An aspartate projects from a helix of the ribonuclease VapC, placing a negative charge beside a patch of leucines and a phenylalanine. A nanobody approaching this site meets charged and nonpolar surfaces side by side.

Target sequence: MKYLVDTNIWLELLLEQDRAEAVRSFLGRCAGPDLALTEFSLYSIGLVITRLGQKALFASFVEDLFIMAGVRRIILEAEHLIRIPDTMSRFQLDFDDAYQYVAAETHDLVLVSFDADFDRTARGRMTPEQALEHLAGG

Starting nanobody: QVQLQESGGGLVQAGGSLRLSCAGSGRTSIINNMAWFRQAPGKEREFVSSISLLIGIAVYRDSVKGRFTIARDNAANAVYLQMNSLKPEDTAVYYCAAREMGTGKRYWGQGTQVTVSS

Computed backbone of the complex, before any changes:
Amino acid sequence: MKYLVDTNIWLELLLEQDRAEAVRSFLGRCAGPDLALTEFSLYSIGLVITRLGQKALFASFVEDLFIMAGVRRIILEAEHLIRIPDTMSRFQLDFDDAYQYVAAETHDLVLVSFDADFDRTARGRMTPEQALEHLAGG
Amino acid sequence: QVQLQESGGGLVQAGGSLRLSCAGSGRTSIINNMAWFRQAPGKEREFVSSISLLIGIAVYRDSVKGRFTIARDNAANAVYLQMNSLKPEDTAVYYCAAREMGTGKRYWGQGTQVTVSS
């Protein structure tokens, strides 16, 4: 695993937003096992997509991501969850962002996110474009 | 209804290259995955490679990793399979397949012959 891909990246792709092709280009350069998302992100994606009436899209997403590509799922254990409040205070993150940060820290992953709030953290983040440039250079 | 047409097959010497193409027509907007399968004489059809039209991630059979590359044309429901460093064991009829979103129904092309001589 190399990259933890944040919820907003997946939703940009699934809802065909303006930067969806940049996301697809980044993902297309990765092997599935090098990518991860948290169960928190997956749950959030499921709620959004199914509330929009797009159950088939969610099922296809799960099949392509996990069954076909072998993208990794991360669940934070209790011993890591207890670090979330301190992370929220230290970096002035909301709960959602702090969860993702603790997951990236625990597994030593590069966080890929559109959320600039991660720029004030010790680990930072990459945009999909930045991650793609890094892959091309290395 | 989706129709698939393969092209680009042929005879090539071991170590050579071929590029297969698969063009989709009909109700292609419902397709979320495109794939290549192959079948050698007397063997079962086997998976070679696929690409998600939804997320863009490609998957490869272990024996072709590093030699074959699948790519899509974003403007059309078409895929290509670039086959490099071909081996006699790659000899088979290659089939394009497409998967329908939701139902999982697969559509198959008629196949194109690839023959790798030693």

All structures and outcomes described here are computed, and none has been tested by experiment. Numbering is sequential along each chain and follows no antibody scheme.

That aspartate, Asp64, initially accepts a hydrogen bond from the binder's Ser52 and, like its neighbour Glu63, forms a salt bridge with the binder's Arg99. Leu54, Ile55, Ile57 and Val59 of the binder's CDR2 loop cover the adjoining nonpolar surface. Each variant is made from the current lead, the best design so far, and compared with it.

## Variant 1: L54F+I57E

Carrying L54F+I57E, the binder is predicted to bind far worse than the starting design. In CDR2, Leu54 originally rests against the target's Leu14, Leu57, Ser60 and Phe61, and Ile57 against the target's Leu27 and Ala69. The variant cannot be placed reliably. Aromatic bulk or a charge among nonpolar groups could be responsible, and both mutations are dropped.

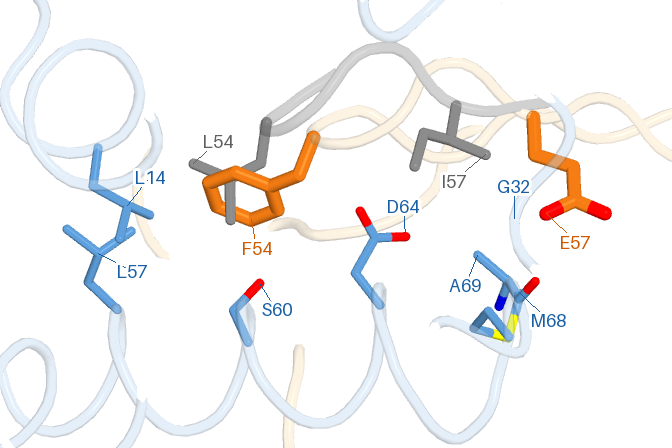
L54F+I57E near the target's Leu14, Leu57, Ser60 and Ala69, with old side chains gray, new ones orange and target residues blue. In every panel, a dashed line is a polar contact in that particular model; the text follows the consensus of the predictions, so the two can differ.

## Variant 2: N33R

The mutation here is N33R, in CDR1, and predicted binding improves. Asn33 only grazes the target's Asp64, whereas arginine forms salt bridges with both Glu63 and Asp64 and lies against Met68. The binder's Arg99 gives up its own bridge to Asp64, but a long cationic side chain reaching both acids appears to repay that loss. This variant becomes the current lead.

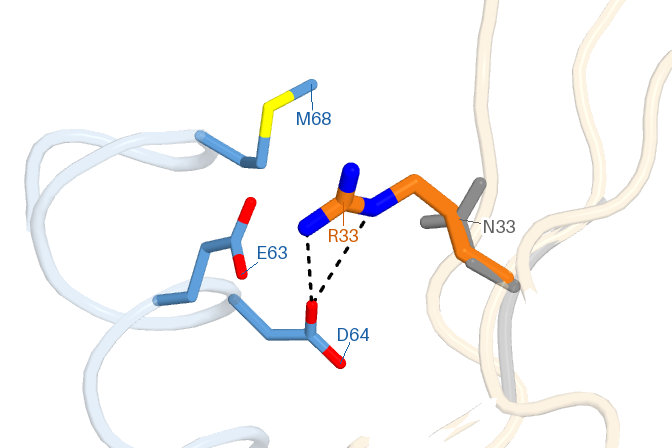
N33R with the target's Glu63, Asp64 and Met68.

## Variant 3: S52K

With S52K, computed affinity for the target falls sharply. Ser52 of CDR2 sits against the target's Asp64 and hydrogen-bonds to it, while the lysine variant finds no dependable binding position. Although lysine complements the acid in charge, it probably needs more room than this close contact allows. Serine stays.

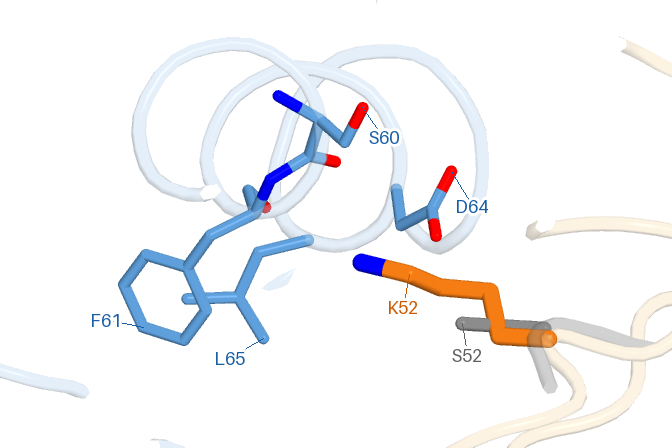
S52K, laid onto the earlier design's pose, with the target's Ser60, Phe61, Asp64 and Leu65.

## Variant 4: L54I

According to the model, L54I probably leaves recognition of the target about as it was. Of leucine's four target partners, isoleucine keeps only Leu57, while its backbone hydrogen-bonds to the target's Arg24. The binder's Val59 also gains contact with the target's Met68. An aliphatic group of equal size seems acceptable despite its different branching, but the current lead is unchanged.

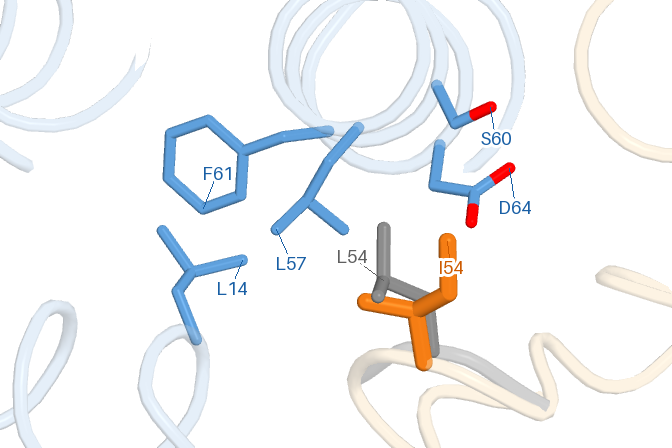
L54I among the target's Leu14, Leu57, Ser60 and Phe61.

## Variant 5: S52L+G56E

The CDR2 pair S52L+G56E is a predicted regression from the current lead. Leu52 touches the target's Asp64, Met68 and Ala69 but cannot supply serine's hydrogen bond. Glu56 leans on the target's Arg24, which glycine scarcely reaches. Elsewhere, the binder's Asn32, Ile57 and Val59 lose their respective contacts with the target's Ser60, Leu27 and Ala69. The losses may outweigh the new packing, though neither mutation can be singled out. Neither is kept.

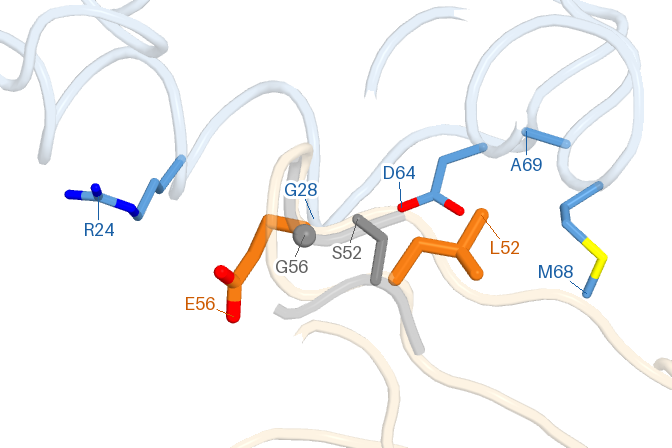
S52L+G56E with the target's Arg24, Asp64, Met68 and Ala69.

## Variant 6: L54D

Carrying L54D, the binder is severely impaired in modelled binding. Leucine's packing disappears, and the new carboxylate lies near the target's Asp64, where repulsion is likely. The binder's Arg33 also loses its bridge to the target's Glu63. A backbone hydrogen bond to the target's Arg24 apparently offers little compensation, and the mutation is discarded.

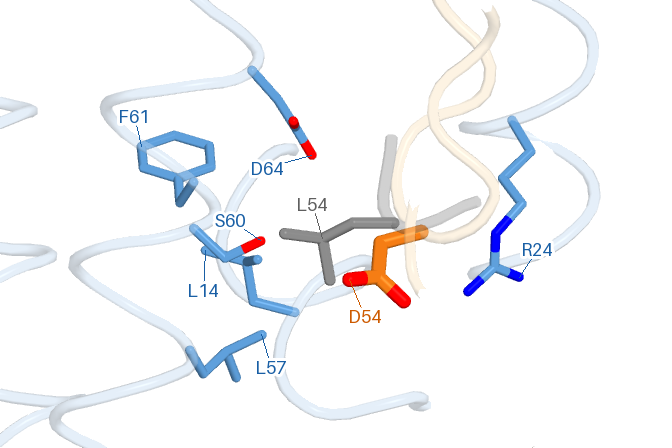
L54D with the target's Leu14, Arg24, Phe61 and Asp64.

## Variant 7: L54A

When the mutation is L54A, predicted binding worsens. Alanine makes the backbone hydrogen bond to the target's Arg24 but none of leucine's packing contacts, and the binder's Ile55 and Ile57 lose touch with the target's Asp64 and Leu27, respectively. Since no charge is introduced, the result suggests that nonpolar volume matters in itself. The current lead keeps leucine.

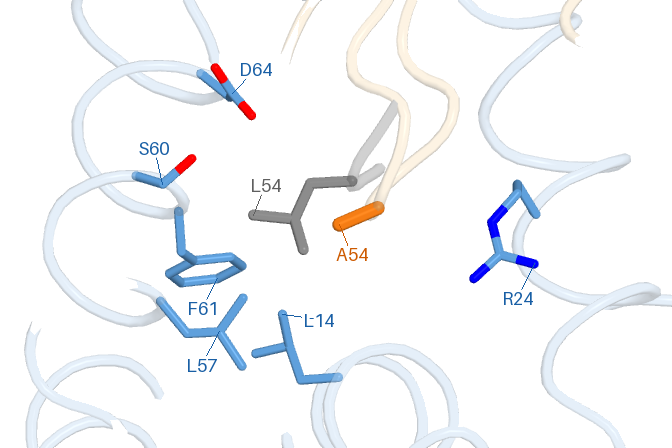
L54A with the target's Leu14, Arg24, Leu57 and Phe61.

## Variant 8: I55W+G102L

With I55W+G102L, expected affinity drops steeply. Ile55 of CDR2 fits against the target's Leu13, Phe61, Asp64 and Leu65; tryptophan adds Trp10 and Leu14 and leaves Asp64. Meanwhile the binder's Leu54 loses the target's Leu14, Ser60 and Phe61, so the large ring may gain its contacts at a neighbour's expense. Position 102, in CDR3, only brushes the target before and after, but an effect of replacing its flexible glycine cannot be excluded. Both mutations are set aside.

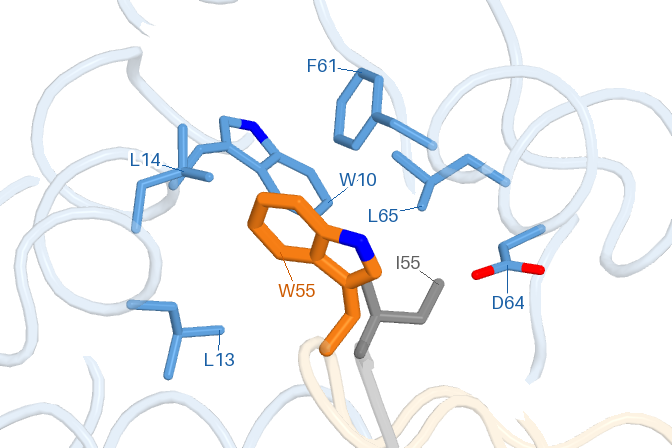
I55W with the target's Trp10, Leu13, Leu14, Phe61 and Leu65.

## Variant 9: L53F+L54I

According to the model, L53F+L54I probably enhances recognition of the target. In CDR2, Ile54 retains the target's Leu57 and Ser60 but not Leu14 or Phe61, and the binder's Val59 again reaches the target's Met68. Because L54I alone is neutral, the gain points to L53F, by itself or together with isoleucine. The contacts do not explain it, as either residue at position 53 merely skims the target's Arg24. Both mutations join N33R in the current lead.

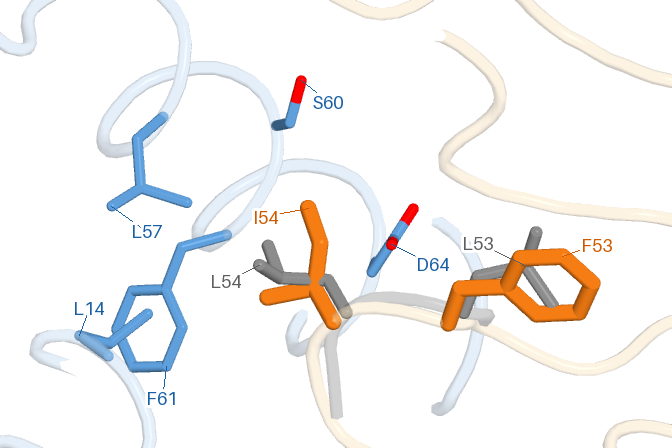
L53F+L54I with the target's Leu14, Leu57, Ser60 and Phe61.

## Variant 10: I54Y

I54Y marks a large predicted step back from the current lead. Tyrosine gives up isoleucine's contacts with the target's Leu57 and Ser60, making only a backbone hydrogen bond to Arg24. Its rigid, hydroxyl-tipped ring probably fits poorly where a compact aliphatic group can settle. Isoleucine stays.

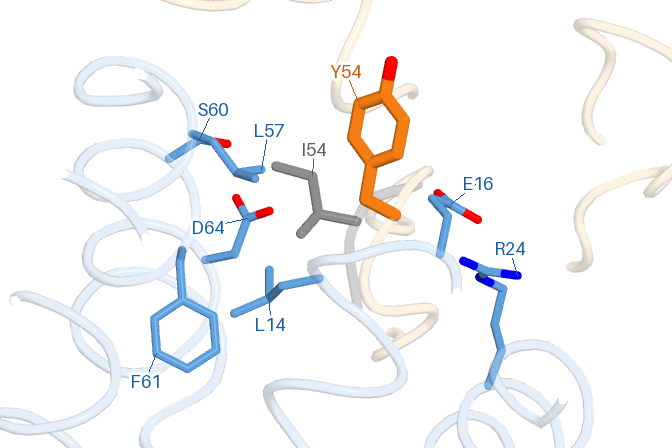
I54Y with the target's Arg24, Leu57, Ser60 and Phe61.

## Variant 11: I54A

Carrying I54A, the binder is expected to bind much more weakly than the current lead. Alanine loses the target's Leu57 and Ser60 and hardly reaches Leu13 and Arg24. A new hydrogen bond from the binder's Asn74 to the target's Glu21 does not rescue it. As with L54A, a methyl group seems too small, and the mutation is dropped.

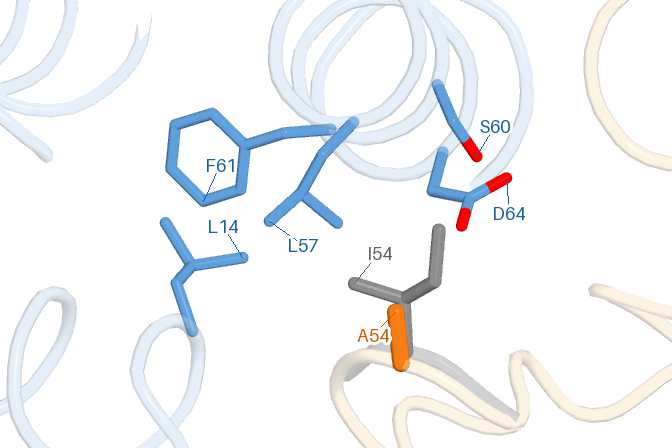
I54A with the target's Leu14, Leu57, Ser60 and Phe61.

## Variant 12: F53M+I57S

The mutations here are F53M+I57S, and computed binding worsens greatly. The binder's position 53 remains at the fringe of the target's Arg24. Its Ile57, however, covers the target's Leu27, Leu35 and Ala69, whereas serine makes only glancing contacts. The bridge from the binder's Arg33 to the target's Glu63 also breaks. Lost nonpolar packing is a plausible cause, although removing Phe53 may contribute. Neither mutation is retained.

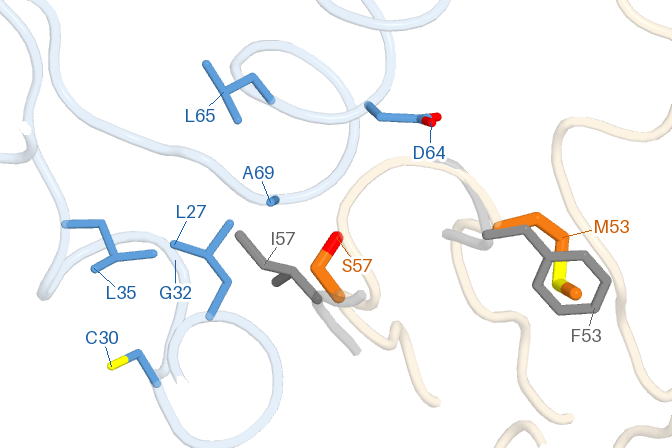
F53M+I57S with the target's Leu27, Leu35, Asp64 and Ala69.

## Variant 13: R33Y

With R33Y, predicted affinity is much reduced. Arg33 bridges the target's Glu63 and Asp64 and rests on Met68; with tyrosine, no reliable arrangement of the complex emerges. A neutral ring offers bulk but cannot form salt bridges, which supports the inference that charge matters at this CDR1 position. Arginine stays.

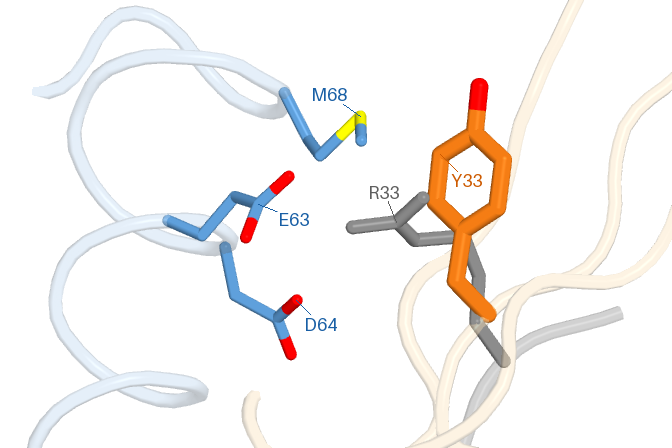
R33Y with the target's Glu63, Asp64 and Met68.

## Variant 14: N32S

According to the model, N32S probably strengthens recognition of the target. Asn32 of CDR1 hydrogen-bonds to the target's Ser60, which the shorter serine scarcely reaches. Ser60 instead bonds to the backbone of the binder's Gly102, and the binder's Ile54 gains contact with the target's Phe61. The smaller side chain may let the neighbouring loops settle more closely. N32S is carried into the current lead.

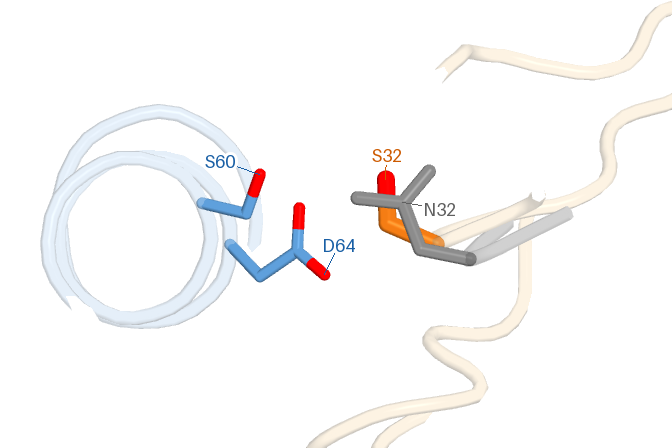
N32S with the target's Ser60 and Asp64.

## Variant 15: K105Y

K105Y, in CDR3, is a predicted regression from the current lead. Neither lysine nor tyrosine makes lasting contact with the target, yet the binder's Arg33, Ile54 and Gly102 lose their respective interactions with the target's Glu63, Phe61 and Ser60. The effect is presumably indirect, perhaps through loop shape or the loss of a positive charge. Lysine is kept.

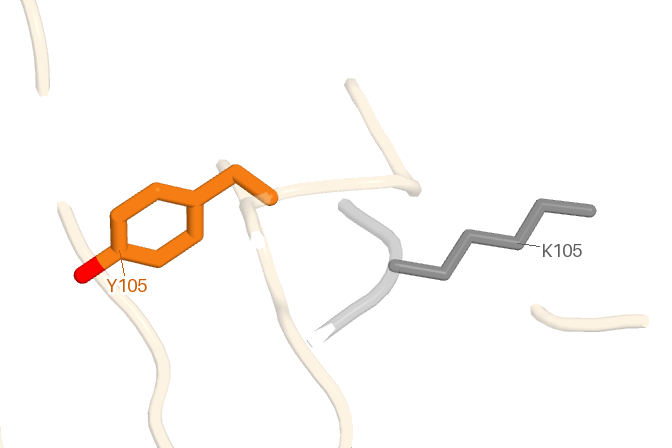
K105Y, with the old binder laid onto the new pose and no target residue close enough to be drawn.

## Variant 16: M101L

Carrying M101L, the binder is essentially unchanged in predicted binding. Met101 of CDR3 lies against the target's Ala56 and Leu57, while leucine touches only Ala56. Methionine's extra reach seems to matter little, and the current lead stands.

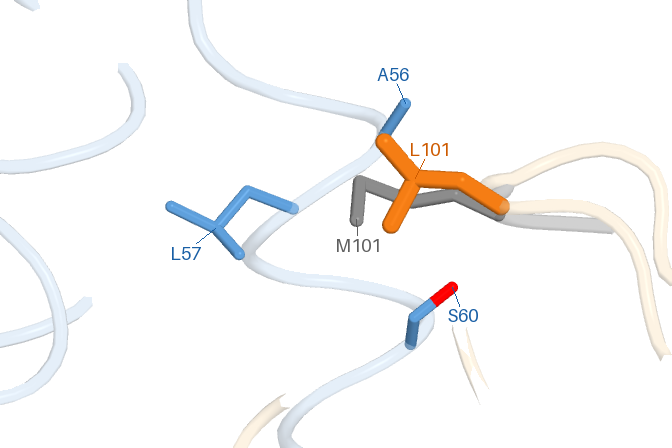
M101L with the target's Ala56, Leu57 and Ser60.

## What the target asks of a binder

The best design is variant 14, which carries N32S+N33R+L53F+L54I. Its interface is modelled with confidence, and it is predicted to bind far better than the starting nanobody.

Final sequence: QVQLQESGGGLVQAGGSLRLSCAGSGRTSIISRMAWFRQAPGKEREFVSSISFIIGIAVYRDSVKGRFTIARDNAANAVYLQMNSLKPEDTAVYYCAAREMGTGKRYWGQGTQVTVSS

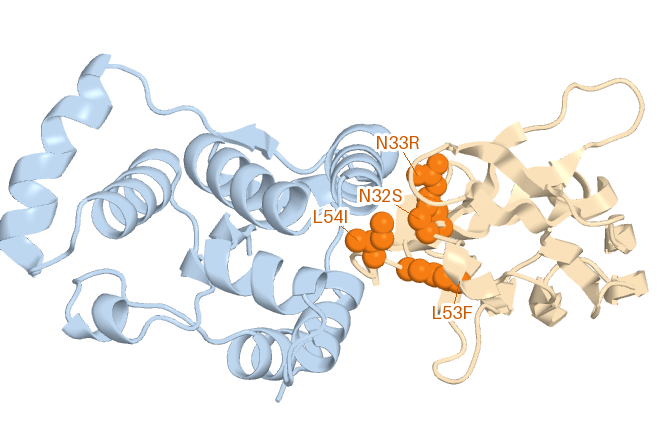
The whole final complex, with the target pale blue, the binder pale orange and the side chains that differ from the start as orange spheres.

Opposite the target's Glu63 and Asp64, the predictions favor an arginine at binder position 33 that reaches both acids, supported by Arg99, and a small hydrogen-bond donor, serine, at 52. Over the nonpolar patch they favor medium-sized aliphatic side chains in CDR2: leucine or isoleucine at 54, and isoleucine at 55 and 57, although the evidence for those two comes from paired mutations. At the binder's margins they prefer serine to asparagine at 32, favor phenylalanine at 53 alongside Ile54, and accept methionine or leucine at 101.

The predictions disfavor a tiny, acidic or aromatic residue at binder position 54, a long side chain at 52, and tyrosine in place of Arg33 or Lys105. Less certainly, they disfavor extra bulk at 55 and polarity at 57. The favored binder pairs the two acids with positive charge and covers the adjacent nonpolar surface without crowding it.